The target was the plasmid maintenance system killer protein: MTKRDTKSIASFKCKKTEQIFNRNSVPKFQAIEKAALRKLDQISVSKDLNDLRTPPGNKLHPLSGDRKGQHAIKINDQWRVCFTWEDDQAHGVEIIDYH

The starting design was a 74-residue minibinder: MEFSEEERDDAREQADTMAWFAKRGPDDLIIEIILDEDDEEKLELALSWFYEDSKKNPKAAASAEEFLEFIENQ

Backbone model:
């Protein structure tokens, strides 16, 4: 009983990322929307940040610079999901171009 | 069957994600991954990897086997 009713995602930074999580098609992300959704669902059911260290393909890592305090997990070579983890929840969840 | 590098990478990621969910119990998210994949041959590859990776988790292995049988009977 933790799928779309879970509250491990507290907020999205952008509407397009939220639309993907709600299973809506987004033209900008059409090529990655299923892969992105799998990552968003992993975040939504996670109980702590360490849950996201697996699978190792997530490449969970902290960000620096303008995004210091955030973490990212990999969708593919081009795209990542980034977020802040606080109070057992992900905040400011956003799909980003990570070239 | 021959898949592009991108297709194989995505199938691997599908399998890893299904195994990840199986350890945590949201079977409906596993089902969603399966139903969202339109390429039946790619799905069979992902399910085979999910089954092999999940052998130490009987619930995940049983789920993968069930869905392989379902696809074979379609």
């Amino acid at each position: 009983m933790t799928k779309r009713d879970t509250k491990s995602i507290a907020s999205f930074k952008c509407k397009k990322t939220e639309q993907i999580f709600n299973r809506n098609s987004v033209p900008k992300f059409q090529a990655i929307e299923k892969a992105a959704l799998r990552k968003l669902d992993q975040i939504s059911v996670s109980k702590d940040l360490n849950d996201l260290r697996t699978p190792p393909g997530n490449k969970l890592h902290p960000l620096s610079g303008d995004r210091k305090g955030q973490h990212a997990i990999k969708i593919n070579d081009q795209w990542r999901v980034c977020f802040t983890w606080e109070d057992d929840q992900a905040h400011g969840v956003e799909i980003i171009d990570y070239h | 069957m021959e898949f592009s590098e991108e297709e194989r990478d995505d199938a691997r990621e599908q399998a890893d994600t299904m195994a990840w969910f199986a350890k945590r119990g949201p079977d409906d998210l596993i089902i969603e991954i399966i139903l969202d994949e339109d390429d039946e041959e790619k799905l069979e590859l992902a399910l085979s990897w999910f089954y092999e990776d999940s052998k130490k988790n009987p619930k995940a292995a049983a789920s993968a086997e069930e869905f392989l049988e379902f696809i074979e009977n379609q």

The site centered on a helical stretch of the target from K34 to V45, along with R23, D51, T54 and P55. It offered a cluster of positive charges at K34, R38 and K39 and some nonpolar surface at V45 and P55. The binder met it with its first two helices. All structures and binding effects here are computed estimates, and only experiments could confirm them. Each trial mutated the baseline, meaning the best binder so far.

Trial 1 made F21→L in helix 1, where the phenylalanine lay against the target's D41, Q42 and V45. The variant scored far below the baseline. Leucine found no stable contact, the binder shifted, and its W20 lost a hydrogen bond to the target's T54. The ring had probably helped hold this starting pose in place.

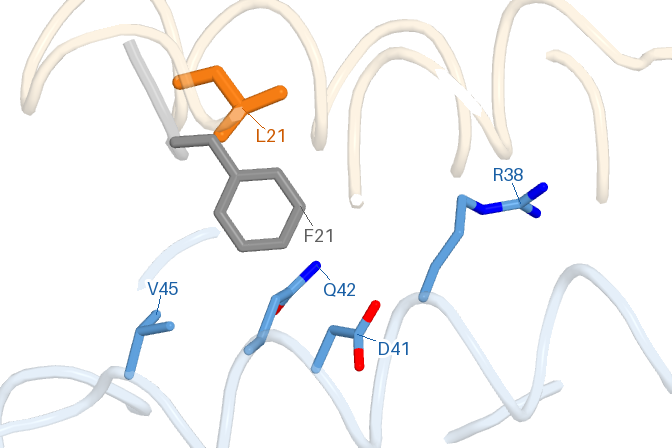
F21→L near the target's R38, D41, Q42 and V45, with the old side chain in gray, the new one in orange and target residues in blue. Each close-up shows one of several predicted models, with close polar atoms joined by dashes; the description keeps to bonds found in a majority of the models.

Trial 2 combined D16→N, F21→Y and E32→D. Besides F21's contacts, D16 rested on the target's P55, and E32 formed a salt bridge with its R23 while sitting near the like-charged D41. Conservative as these swaps looked, the result fell far below the baseline. No reliable complex was predicted, leaving no contacts to explain the drop.

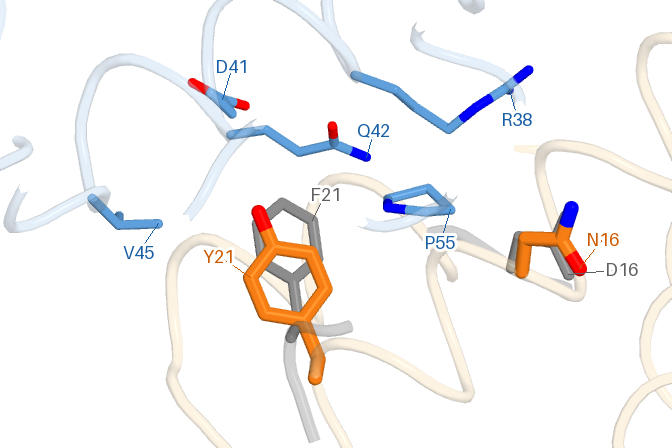
F21→Y and D16→N with the target's R38, D41, Q42, V45 and P55.

Trial 3 tried E13→R, F21→Y and I33→V. E13 paired with the target's K39, F21 covered D41, Q42 and V45, and I33 leaned on R38. This also scored far below the baseline, without a dependable pose. Arginine facing a lysine could be repulsive, though its effect was not isolated.

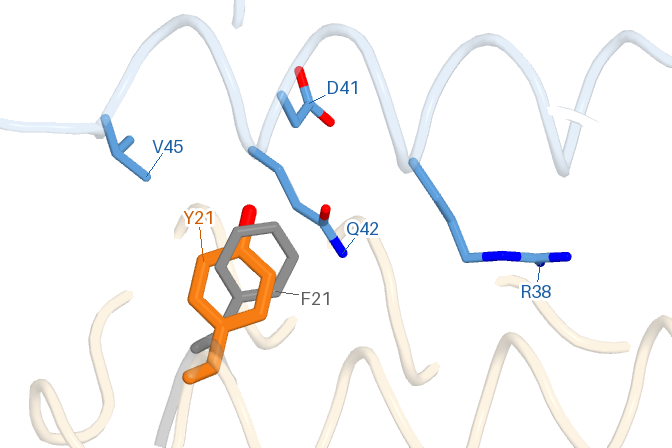
F21→Y beside the target's R38, D41, Q42 and V45.

Trial 4 changed helix 2 with D28→R, E32→H and I33→V. The old residues respectively grazed the target's R4, paired with R23 and rested on R38. The design came in below the baseline. In a shifted pose, R28 paired with the target's D5, V33 moved to R23, and H32 held no lasting contact. The binder's L29 and D36 lost packing against the target's D41 and K34, suggesting that one new salt bridge did not make up for a displaced helix.

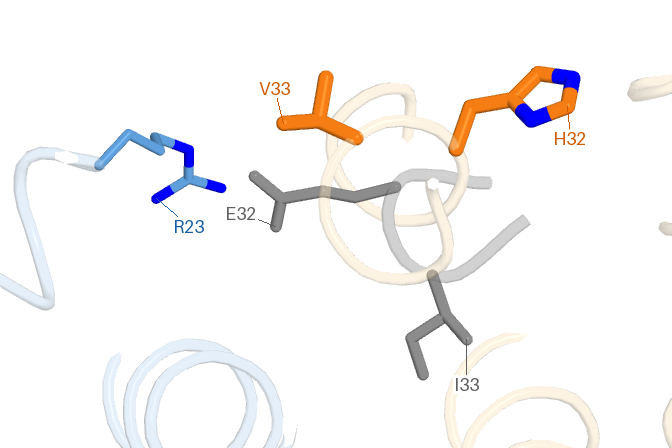
I33→V and E32→H near the target's R23, with the old binder overlaid on the new pose.

Trial 5 brought together W20→S, R24→F and I33→V. W20 touched the target's Q42, V45, D51, T54 and P55, with hydrogen bonds to D51 and T54. R24 formed a salt bridge with D51, and I33 met R38. The variant landed far below the baseline and had no credible placement. Removing both the broadest contact and a neighboring charge pair plausibly left too little to hold helix 1.

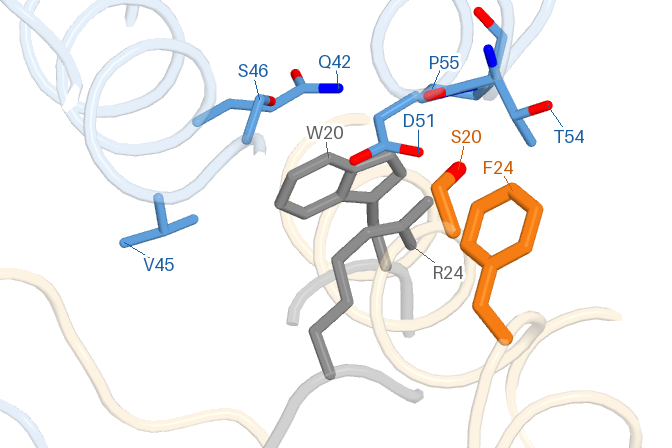
W20→S and R24→F among the target's Q42, V45, D51, T54 and P55.

Trial 6 made P26→E in the loop between helices 1 and 2, where proline had no consistent contact with the target. It scored above the baseline and was carried forward. E26 settled against the target's V45. The carbon stretch of a glutamate can cover nonpolar surface while its charged tip stays in water, and removing proline may also have relaxed the loop.

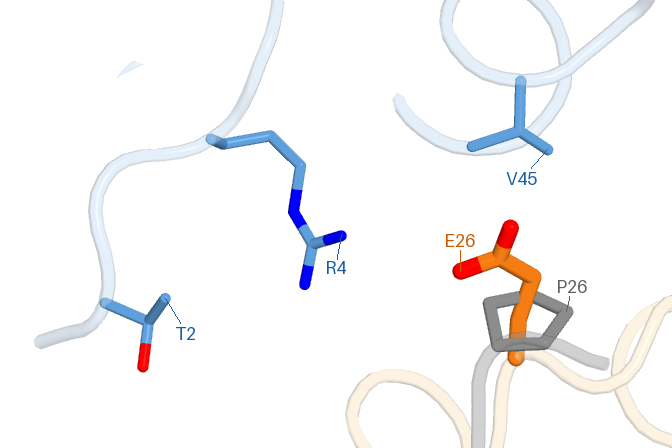
P26→E with the target's T2, R4 and V45.

Trial 7 tested F21→Y alone, with the phenylalanine now touching the target's D41 and Q42. The change put the design below the baseline. Tyrosine kept Q42 and hydrogen-bonded to the target's backbone at R38, but left D41, and the binder's D36 lost its packing on the target's K34. Accommodating the hydroxyl may have cost more than the bond returned.

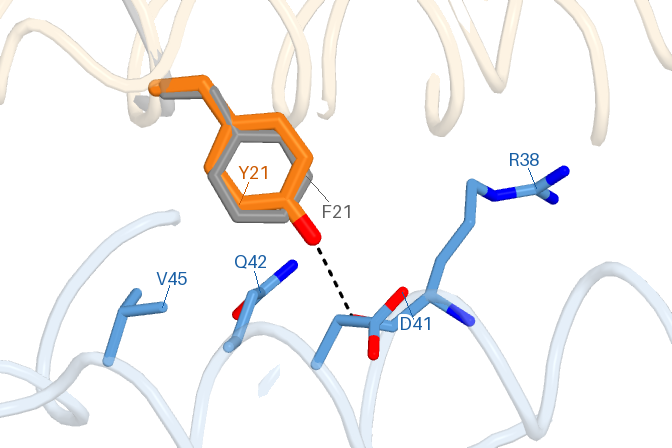
F21→Y against the target's R38, D41, Q42 and V45.

Trial 8 combined E13→D, F21→L and E32→Q. E13 paired with the target's K39, F21 lay on D41 and Q42, and E32 sat between R23 and D41. The trio scored above the baseline, and all three mutations were kept. D13 formed salt bridges with both R38 and K39 of the target, while L21 only brushed V45 and Q32 only brushed R23.

The shorter acid may have fitted better between the two positive charges, and glutamine removed a likely repulsion from the target's D41, but no mutation could be credited individually. F21→L had been costly alone in trial 1, so its effect probably depended on its companions or on the binder's E26 now covering the target's V45.

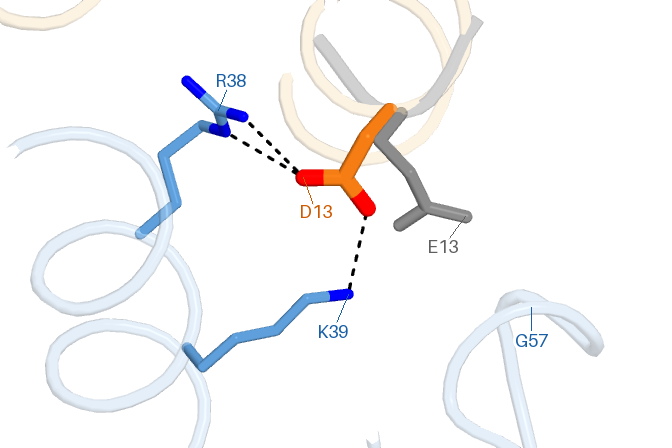
E13→D beside the target's R38, K39 and G57.

Trial 9 made Q14→A, E26→N and I33→V. Q14 and I33 both touched the target's R38, and E26 touched V45. The score slipped below the baseline. All three replacements kept those partners, and the binder gained a hydrogen bond from T17 to the target's Q42 and a salt bridge from E37 to K34, though D36 stopped packing on that lysine. These contacts did not clearly explain the decline.

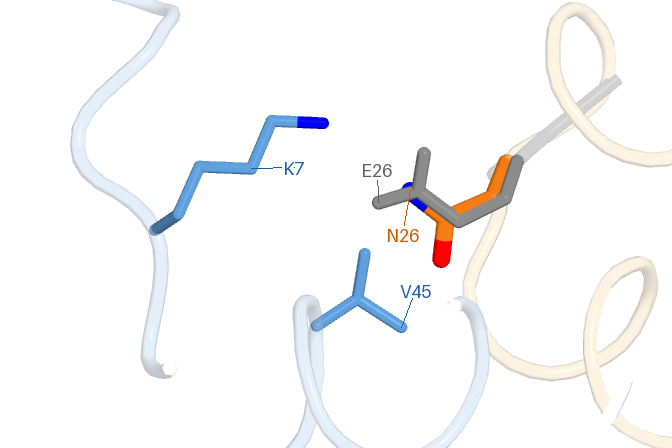
E26→N near the target's K7 and V45.

Trial 10 tried L21→V, E26→G and Q32→W. L21 and E26 met the target's V45, the former only lightly, and Q32 skimmed R23. The variant finished far below the baseline. Tryptophan lay against R23, but neither valine nor glycine kept a hold on the target. Uncovering V45 and loosening the loop with glycine may both have contributed.

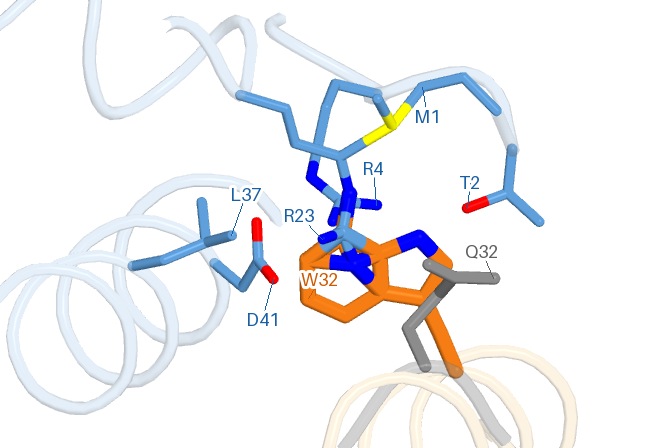
Q32→W with the target's R4, R23, L37 and D41.

Trial 11 made I71→V in helix 4, where isoleucine had no regular contact with the target. It scored about level with the baseline and was not kept. Valine made no contact either, as expected for a small change away from the interface.

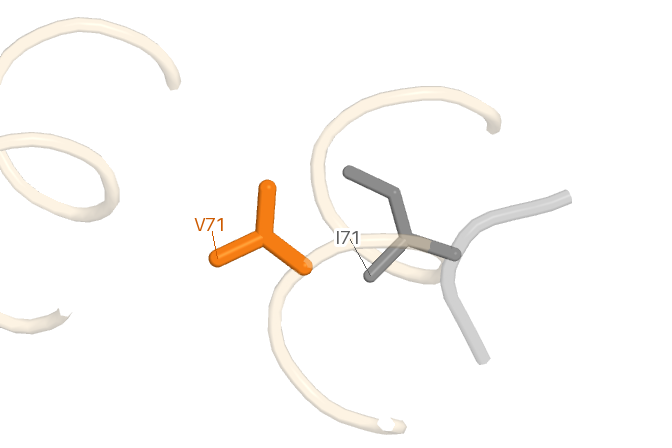
I71→V with the old binder overlaid on the new pose and no target residue close enough to draw.

Trial 12 tested D28→R alone, at a position that by now had no stable partner on the target. The score was essentially unchanged, and the aspartate stayed. Arginine found no partner either, which probably explains why reversing the charge mattered so little.

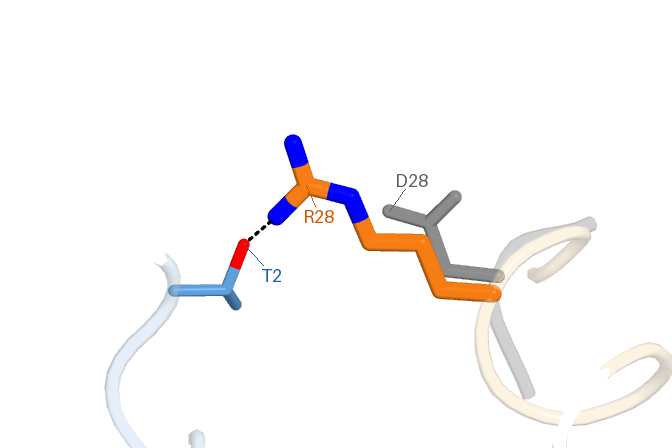
D28→R near the target's T2.

Trial 13 combined D10→L, D13→Y and I33→E. All three old residues met the target's R38, the aspartates through salt bridges, and D13 also paired with K39. The design dropped far below the baseline, with no trustworthy pose. A new acid at position 33 apparently could not replace the two taken from helix 1.

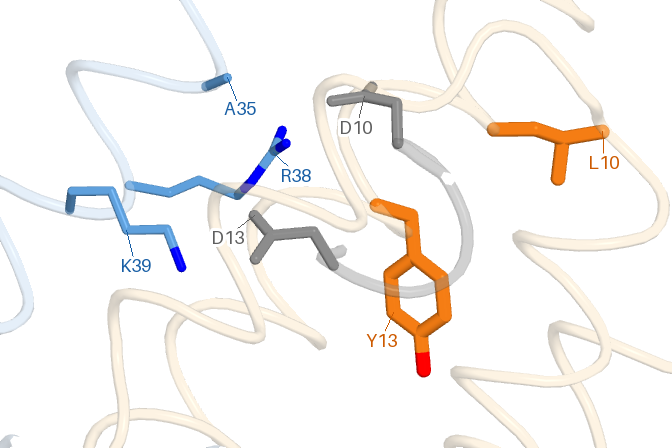
D13→Y and D10→L by the target's A35, R38 and K39, with the variant overlaid on the earlier pose.

Trial 14 made D36→Y in helix 2, where the aspartate paired with the target's R23 and rested on K34. It scored below the baseline. Y36 made only a backbone hydrogen bond with K34. Between two positive residues, a small acid seemed a better match than a neutral ring.

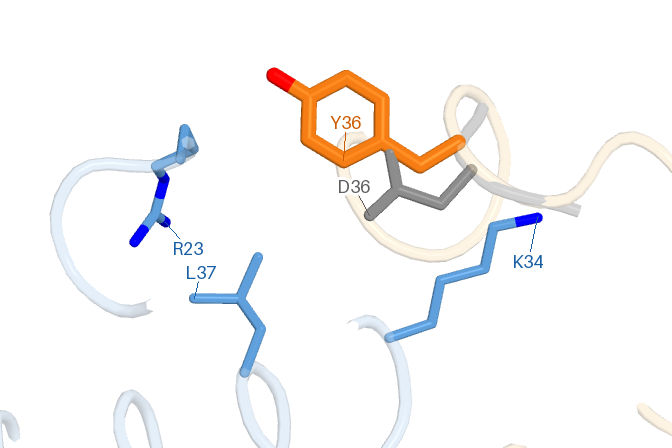
D36→Y with the target's R23, K34 and L37.

Trial 15 tried D10→Q, T17→E and W20→T. D10 paired with the target's R38, T17 nestled against R38 and Q42, and W20 spanned the patch from Q42 to P55. The outcome was far below the baseline, and the binder could not be placed reliably. As in trial 5, losing the tryptophan was a likely factor, but other contacts changed with it.

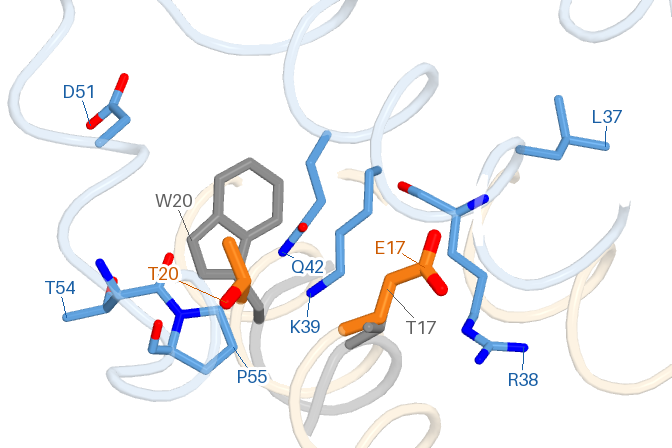
W20→T and T17→E near the target's R38, Q42, D51, T54 and P55, with the variant overlaid on the earlier pose.

Trial 16 made L21→R, replacing a leucine that just reached the target's V45. The variant scored far below the baseline. Arginine only grazed the target's R38, D41 and Q42. Meanwhile the binder's T17 lost Q42, and W20 lost its hydrogen bonds to the target backbone at D51 and T54. A long, charged side chain here appeared to unsettle its neighbors.

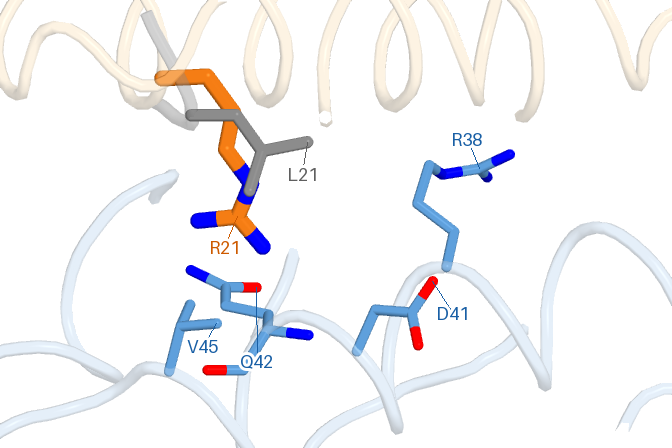
L21→R among the target's R38, D41, Q42 and V45.

Trial 17 made T17→W, where threonine sat against the target's R38 and Q42. This ended far below the baseline. W17 kept both partners and added V45 and P55, but the pose moved, and the binder's W20 lost Q42 and the same two backbone hydrogen bonds. The new ring probably competed for the surface W20 already used.

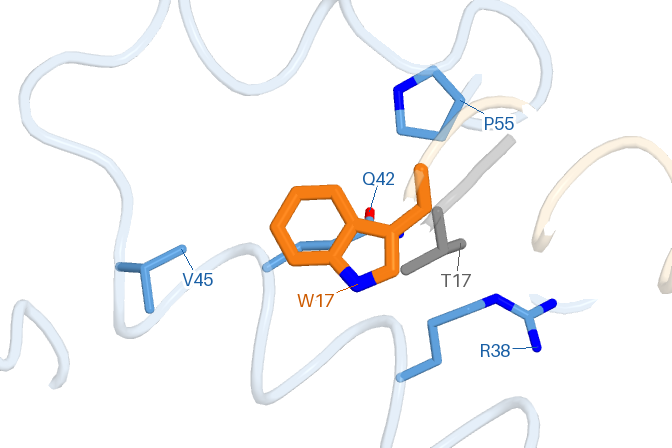
T17→W with the target's R38, Q42, V45 and P55.

Trial 18 tested I33→V alone, shortening a side chain that leaned on the target's R38. It scored on a par with the baseline and was not adopted. Valine still reached R38, and the binder's T17 gained a hydrogen bond to the target's Q42. Since trial 9 shared this baseline, its decline more likely involved Q14→A, E26→N or the combination.

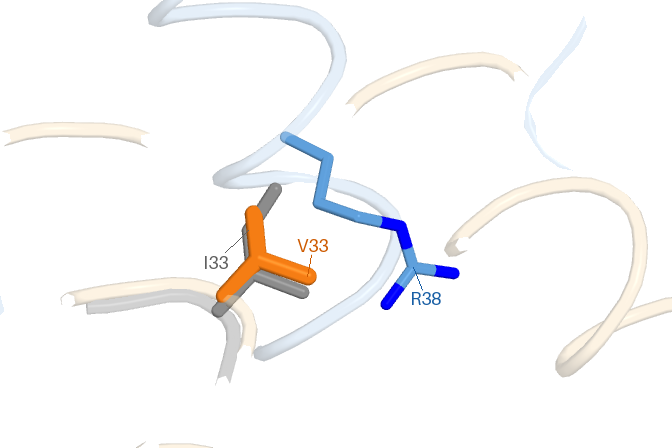
I33→V beside the target's R38.

Trial 19 combined D13→W, T17→H and E26→M. D13 bridged the target's R38 and K39, T17 touched R38 and Q42, and E26 covered V45. The variant scored far below the baseline, with no convincing complex. Lost charge pairing and crowding along helix 1 were plausible causes that could not be separated.

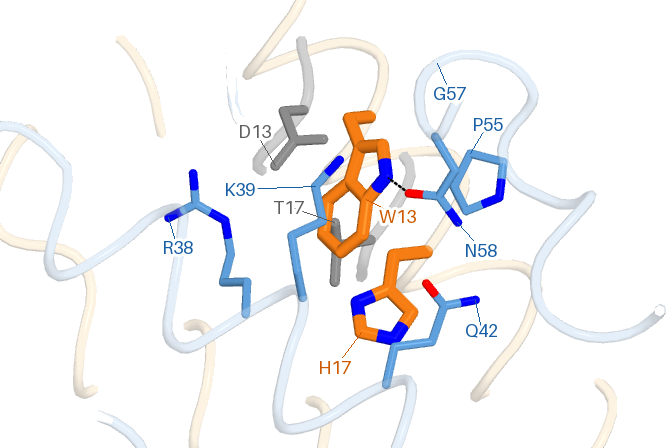
D13→W and T17→H near the target's R38, K39, Q42 and P55.

The best design came from trial 8 and carried E13→D, F21→L, P26→E and E32→Q. It scored far above the start, with a confidently predicted interface: MEFSEEERDDARDQADTMAWLAKRGEDDLIIQIILDEDDEEKLELALSWFYEDSKKNPKAAASAEEFLEFIENQ

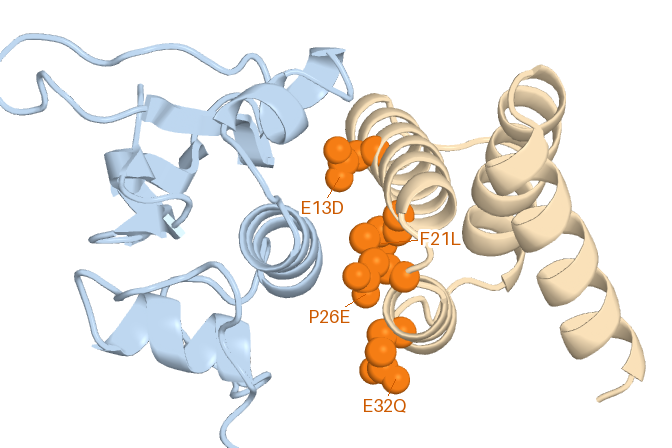
The final complex, with the target in pale blue, the binder in pale orange and side chains that differ from the start as orange spheres.

For this target, the predictions favor a tryptophan at binder position 20, lying across the target's Q42, V45 and P55 and hydrogen-bonding to D51 and T54, with the binder's R24 also pairing with D51. They favor acids facing the target's positive residues: D10 and D13 against R38 and K39, and D36 against R23 and K34. Of these positions, only 36 was mutated alone, so the case for the others rests on contacts and combined changes.

Around that core, the modelled interface prefers a compact residue such as threonine at binder position 17, glutamate at 26 against the target's V45, and isoleucine or valine at 33 against its R38. Leucine at 21 and glutamine at 32 belonged to the best combination, but leucine was unfavorable by itself in the starting design. The predictions argue against stripping the acids, putting a large ring at 17, or placing arginine or tyrosine at 21. Added contacts did not improve predicted binding when they came at the expense of W20's hydrogen bonds.